Side-chain changes in a minibinder modelled against a DUF3601 protein

The target, a DUF3601 domain-containing protein from Bacillota: MTGPKKIGFWSDLKAENIGKQRGFLYNGHKYRVIKDFIDYDGTTHNKGEVWTFLAYSFNYYDNGLQWFITFDGDEEWSIPLFLDDMEQQDIDSHPEVYIEVYN

The starting binder, 77 residues long: SSDDDDDDDAGLTEAQKRERRRKLRLFGLDLYLRYENGEITRSQQKNRLKAFIKRQGMSKKAREKVDVFYALVEKAQ

In silico complex, binder last:
Amino acid sequence: MTGPKKIGFWSDLKAENIGKQRGFLYNGHKYRVIKDFIDYDGTTHNKGEVWTFLAYSFNYYDNGLQWFITFDGDEEWSIPLFLDDMEQQDIDSHPEVYIEVYN
Amino acid sequence: SSDDDDDDDAGLTEAQKRERRRKLRLFGLDLYLRYENGEITRSQQKNRLKAFIKRQGMSKKAREKVDVFYALVEKAQ
């Protein structure tokens, strides 16, 4: 996990590879981790972790995916996933196994 | 046989491969920021990304994908 940055630092870029919705992840919605996973930076995201999804980026030239999230509405973090890694691909392909909508 | 050098990370640890991809990921976002701020052109963005991929010892295939991506971006605009 990389950061922090000021909120919007990445998620407000108008880059062609950045989107506000991916699968059941929507800009401004909150999510809770329900199964531990390790991101591509080596950070463990434990059950009970809560954040707001802001945006994603996808780099098709290296199959790099990033979720841009905020814990507090003030700072933005990047959760990187490498989609050539089968475990990390599983997180993107079956996100309902690892995270759930949090109200 | 294929002239594909997809495995340019021979002799690298998993931690070293991860750090190289992390640097590429962050460098690519910085190029978008500079482009959006008017500091660089679209050609500079593309060419600097390709040069960075090469300096990191990453595959020729990754640089070719960058060319394909920016060709599609230009065509759609």
């Amino acid at each position: 996990m990389t950061g922090p940055k000021k909120i919007g630092f990445w998620s407000d870029l108008k880059a062609e590879n950045i989107g506000k919705q991916r699968g059941f992840l929507y800009n401004g919605h909150k999510y809770r981790v329900i199964k531990d996973f390790i991101d591509y930076d080596g950070t463990t995201h434990n059950k009970g972790e809560v954040w707001t999804f802001l945006a994603y980026s996808f780099n098709y030239y290296d199959n790099g995916l990033q979720w841009f999230i905020t814990f507090d509405g003030d700072e933005e973090w990047s959760i990187p996933l490498f989609l050539d890694d089968m475990e990390q691909q599983d997180i993107d392909s079956h996100p309902e196994v690892y995270i759930e909508v949090y109200n | 046989s294929s002239d594909d050098d997809d495995d340019d990370d021979a002799g690298l640890t998993e931690a070293q491969k991860r750090e190289r991809r992390r640097k590429l990921r962050l460098f690519g976002l910085d190029l978008y920021l500079r482009y959006e701020n008017g500091e660089i052109t679209r050609s500079q963005q593309k060419n600097r990304l390709k040069a960075f991929i090469k300096r990191q010892g990453m595959s020729k295939k990754a640089r070719e994908k960058v060319d394909v991506f920016y060709a599609l971006v230009e065509k759609a605009q």

No experimental measurements are involved: all structures and effects on binding are computational predictions.

The site on the target includes a stretch from F9 to I18, a loop carrying Y40 and D41, a loop carrying Y60, Y61 and D62, and the strand residues Q66, F68, P80 and F82. The binder meets it with three helices. Each design is made from the running best, initially the starting binder, and compared with it.

The first design is R18→L/R21→I, in the binder's first helix. Both arginines lie against target Y40. R18 also contacts D41 and hydrogen-bonds to the Y40 backbone, while R21 contacts F82 and hydrogen-bonds to the D62 backbone. The calculation strongly disfavors the pair and finds no reliable binding arrangement. Aliphatic side chains cannot donate these hydrogen bonds or complement the nearby aspartates, which may explain the loss.

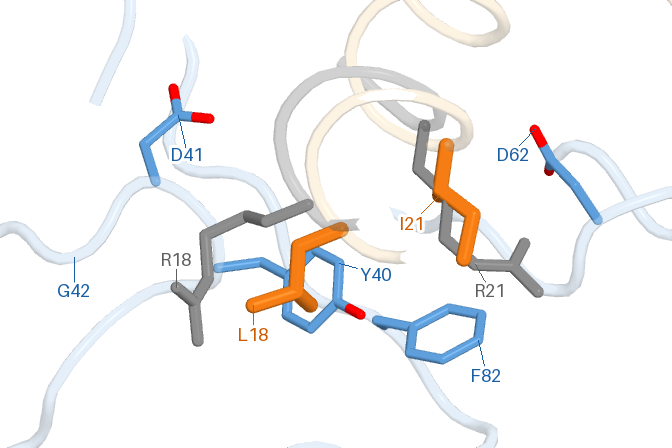
R18→L and R21→I near target Y40, D41, D62 and F82, with old side chains in gray, new ones in orange and target residues in blue. Each close-up shows one of several predicted models, with close polar atoms joined by dashes; a bond that most other predictions lack is treated as absent in the text.

K17→E/R21→I combines the same replacement of R21 with a charge reversal at binder K17, which only grazes target Y40. This too is strongly disfavored, and its placement is uncertain. The shared change makes loss of R21 a likely cause, though it is never tested alone.

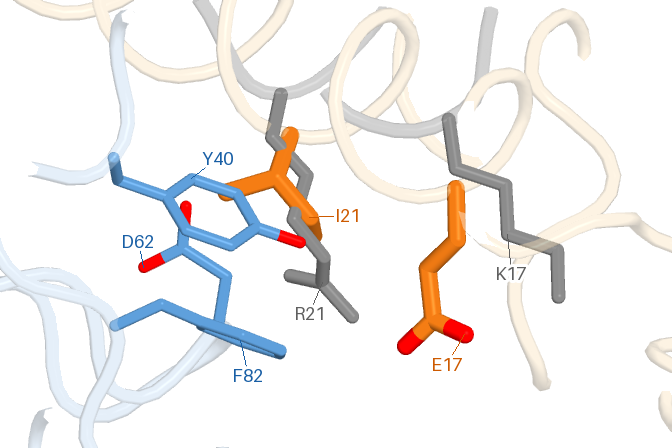
K17→E and R21→I with target Y40, D62 and F82.

In L26→Q/K65→R, the original leucine contacts target T2. K65, in the third helix, rests against target Y60 and Y61 and hydrogen-bonds to Y60 through its backbone. The calculation disfavors this design. Q26 hardly reaches T2, and R65 keeps both tyrosine contacts but not the hydrogen bond. Binder R25 also loses its hydrogen bond to target Q66. Either change could have loosened the fit.

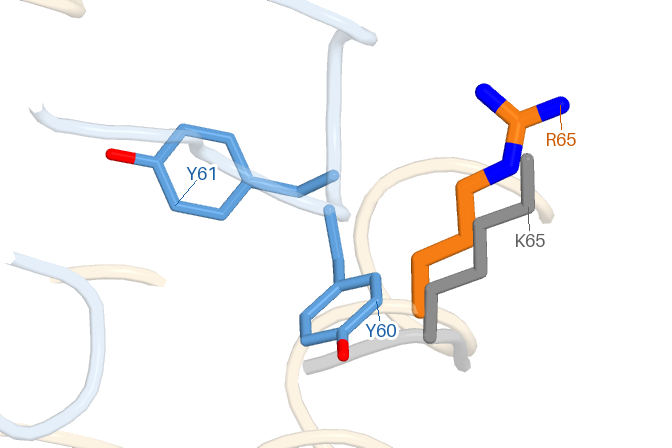
K65→R beside target Y60 and Y61.

D7→A changes a residue in the binder's acidic N-terminal loop that has no lasting contact with the target. The calculation is indifferent. Alanine makes no steady contact either, so this charge seems dispensable, and the running best stays as it is.

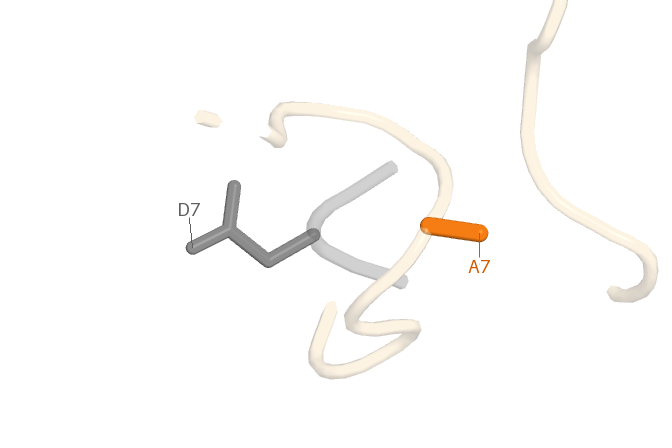
D7→A, with the old binder overlaid on the new pose and no target residue close enough to draw.

Next comes R22→H/Y32→R, both in the first helix. Binder R22 brushes target T2 and D41, and Y32 lies against target A15 and N17. The result is heavily disfavored, with no dependable model of the complex. Histidine probably gives up a positive charge near D41, while arginine brings a long, charged side chain to A15 and N17. Their effects cannot be separated.

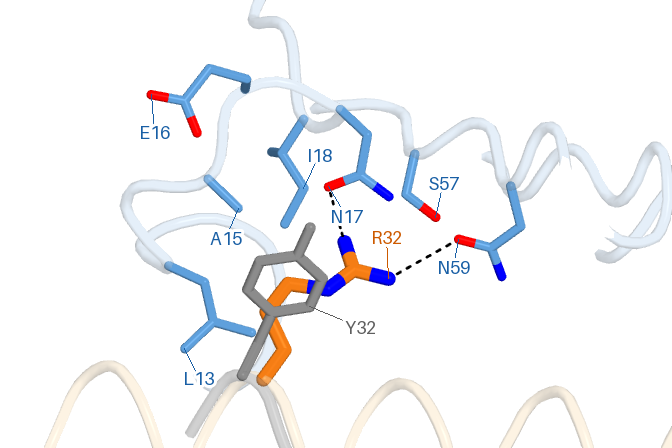
Y32→R near target A15, E16, N17 and I18.

R18→N/L49→K replaces the binder arginine beside target Y40 and D41, along with a second-helix leucine that contacts target Y61. The calculation strongly disfavors it and cannot place the binder with confidence. Like leucine earlier, asparagine lacks arginine's reach and charge. Lysine may add a penalty by putting a charge where a nonpolar side chain met an aromatic ring.

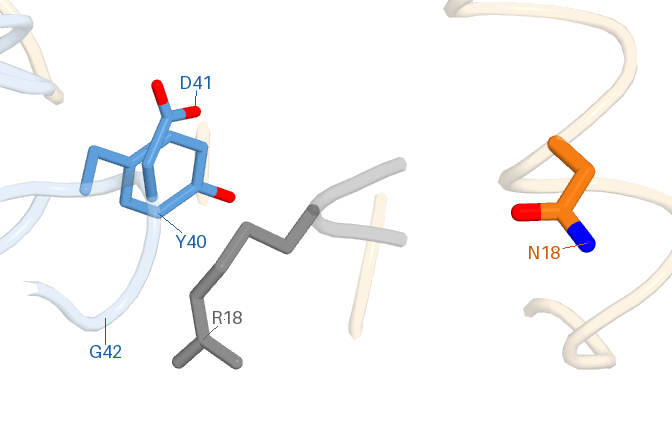
R18→N near target Y40, D41 and G42, overlaid on the earlier pose.

R22→E/L29→T alters the binder arginine at the edge of target D41 and the leucine nestled against target W10 and F68. Again the design is strongly disfavored and has no trustworthy pose. Glutamate could repel D41, and the small, polar threonine would probably cover the aromatic patch poorly.

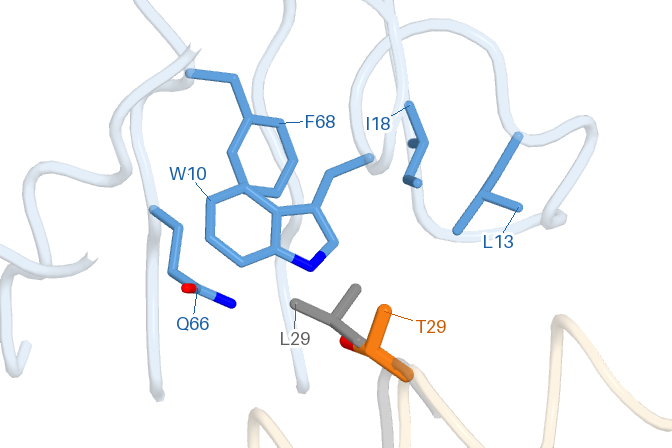
L29→T near target W10, L13 and F68, overlaid on the earlier pose.

With R22→I/L49→M, the binder residues bordering target D41 and Y61 both become, or stay, nonpolar. The calculation disfavors this by a wide margin, leaving the arrangement unresolved. Every replacement of R22 has accompanied a large loss, so its charge may matter more than its light contact suggests. Each had a partner change, however, and L49 is also common to two such losses.

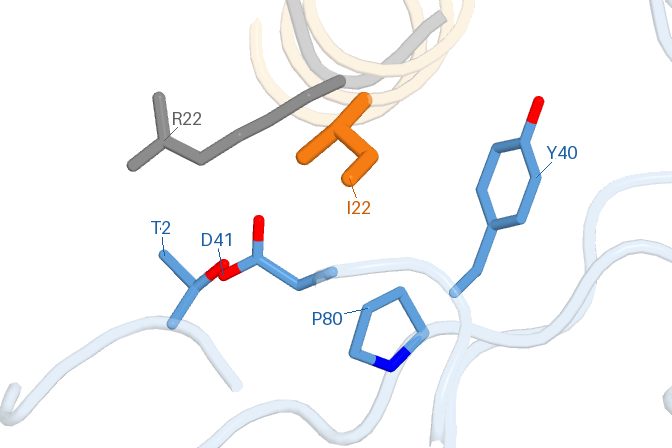
R22→I with target T2, Y40, D41 and P80.

R25→Y/K65→N removes a binder arginine that forms a salt bridge with target D41, hydrogen-bonds to Q66 and contacts P80. It also shortens the lysine lying along target Y60 and Y61. The pair is strongly disfavored, and no convincing complex emerges. Tyrosine cannot preserve the salt bridge, and asparagine offers less chain to lay against the rings; either could be responsible.

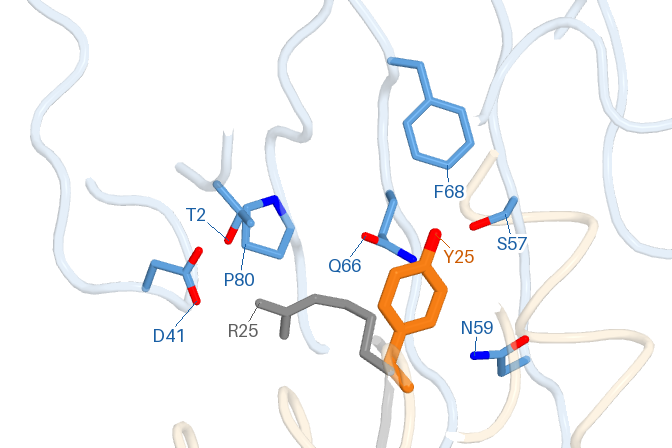
R25→Y near target D41, Q66, F68 and P80, overlaid on the earlier pose.

L33→I swaps a first-helix leucine, in contact with target F9 and L13, for its isomer. This change is favored by the calculation and enters the running best. Isoleucine touches the same residues, so the contacts do not explain the gain. Its branching may simply suit this hydrophobic surface better.

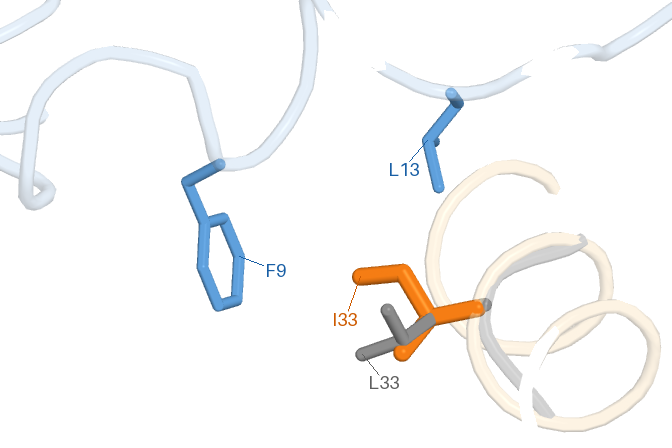
L33→I against target F9 and L13.

L29→I/E36→F makes the same swap at the binder leucine facing target W10 and F68, and replaces a glutamate next to target L13. The calculation disfavors the combination. I29 keeps W10 but loses F68, and F36 contacts K14 instead of L13. Poorer coverage of the aromatic patch would fit the earlier result with T29, although the bulky phenylalanine could contribute.

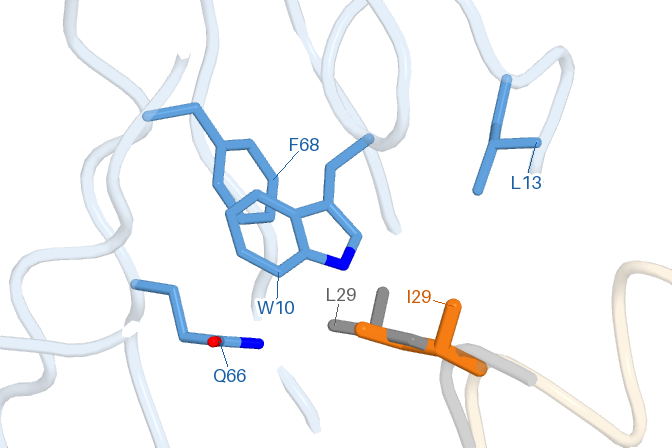
L29→I with target W10, L13, Q66 and F68.

In Y32→N/V68→E, the binder tyrosine contacts target A15 and N17, and the third-helix valine just skims target Y60. The calculation strongly favors this design, which becomes the running best. N32 retains the A15 contact, E68 still only skims Y60, and binder F69 now reaches target N17. A smaller residue at 32 may let the third helix settle closer, which the long arginine tried earlier would not. Neither change can be credited alone.

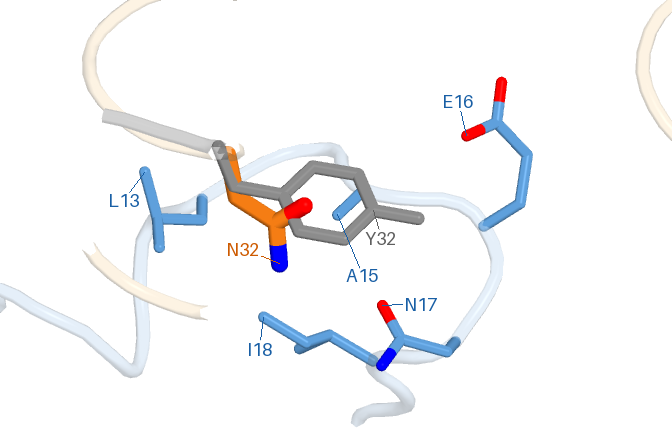
Y32→N near target A15, E16, N17 and I18.

E36→D shortens a binder glutamate that now contacts target L13 and K14 and hydrogen-bonds to the K14 backbone. It is neither favored nor disfavored, and is not kept. Aspartate preserves these interactions, suggesting some tolerance for length. A hydrogen bond appears between binder N32 and target N17 without improving the prediction.

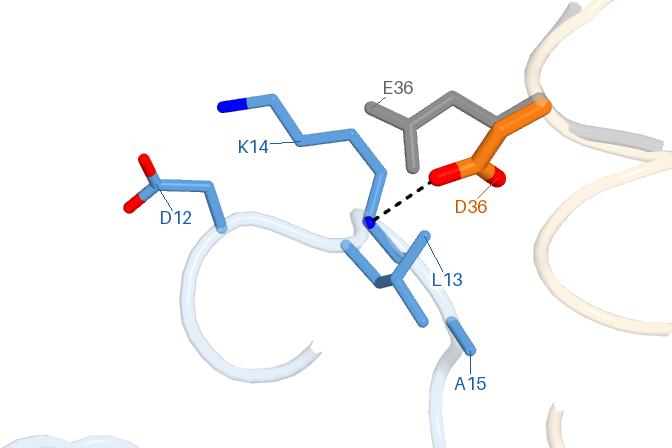
E36→D with target D12, L13, K14 and A15.

A62→M/K75→A changes two residues in the binder's third helix. A62 makes only glancing contact with target Y61, and K75 has no steady contact. The pair is favored by the calculation and carried forward. M62 lies against target Y61 and D62, binder E68 comes into fuller contact with Y60, and N32 hydrogen-bonds to N17. Methionine plausibly fills space that alanine left open, though an indirect effect of K75→A cannot be excluded.

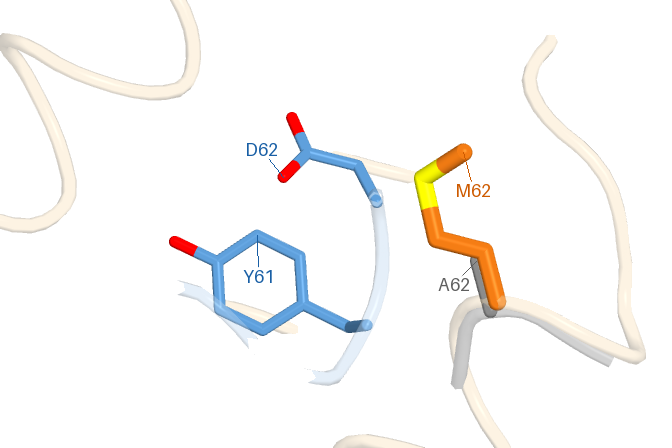
Binder A62→M beside target Y61 and D62.

G28→S adds a side chain at a first-helix position that scarcely meets target Y61. The calculation sees little difference, so glycine stays. Serine does hydrogen-bond to Y61, but the cost of taking its hydroxyl out of water may offset that gain.

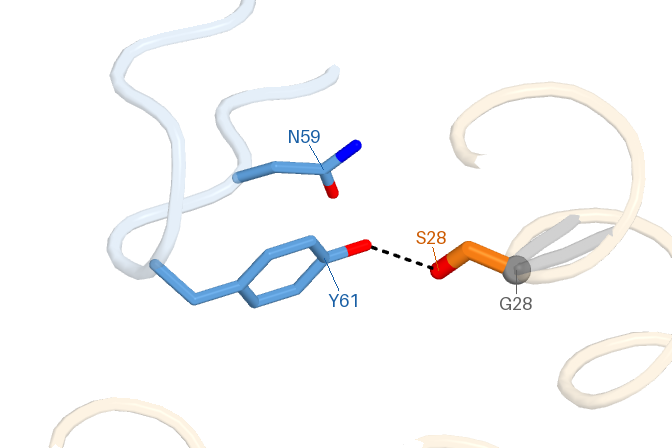
G28→S near target N59 and Y61.

L26→T/E36→L replaces the binder leucine at target T2 and the glutamate hydrogen-bonded to the K14 backbone. The outcome is essentially neutral, and neither change is kept. T26 has no steady target contact, while L36 contacts L13 and K14 without the hydrogen bond. Unless the effects cancel, neither lost interaction seems essential.

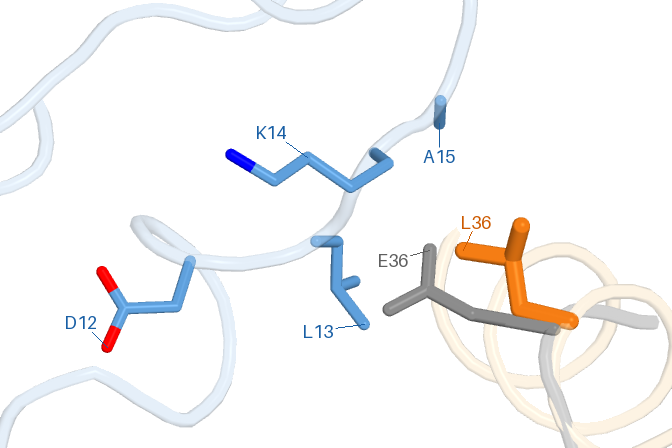
E36→L with target D12, L13, K14 and A15.

The best design overall carries Y32→N/L33→I/A62→M/V68→E/K75→A. The calculation strongly favors it over the starting binder and models its interface with confidence.

Its sequence: SSDDDDDDDAGLTEAQKRERRRKLRLFGLDLNIRYENGEITRSQQKNRLKAFIKRQGMSKKMREKVDEFYALVEAAQ

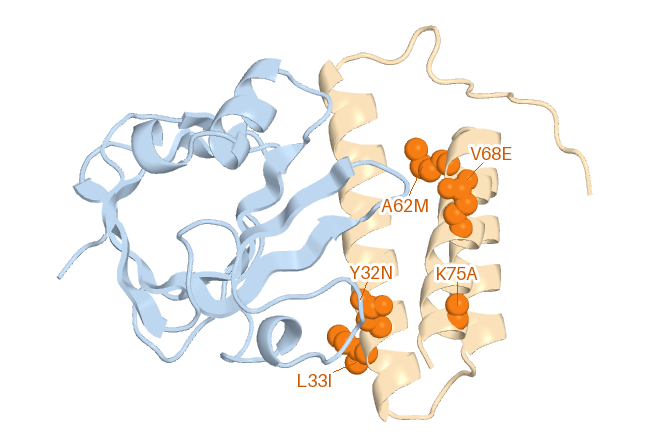
The final complex, with the target in pale blue, the binder in pale orange and side chains that differ from the start as orange spheres.

Against this target, the predictions favor arginines at binder positions 18, 21, 22 and 25, around target Y40, D41 and D62. In the final model, R21 forms a salt bridge with D62 and R25 with D41, while R42 in the second helix pairs with E16. Every design that replaced one of the first-helix arginines tested was strongly disfavored, though always with a second change present.

The predictions also favor closely fitted nonpolar side chains: leucine at 29 for target W10 and F68, and isoleucine at 33 for F9 and L13. Target Y60 and Y61 are surrounded by binder L24, L49, M62, K65, V66, E68 and F69. A small polar residue at 32, paired with glutamate at 68, is preferred, and in that model F69 reaches target N17.

Binder positions 7, 26, 28 and 36 tolerate some variation, and an extra hydrogen bond does not by itself improve predicted binding. The changes to avoid, judging from paired results, are removing positive charge near the target's aspartates, replacing L29 or L49, and putting arginine at 32.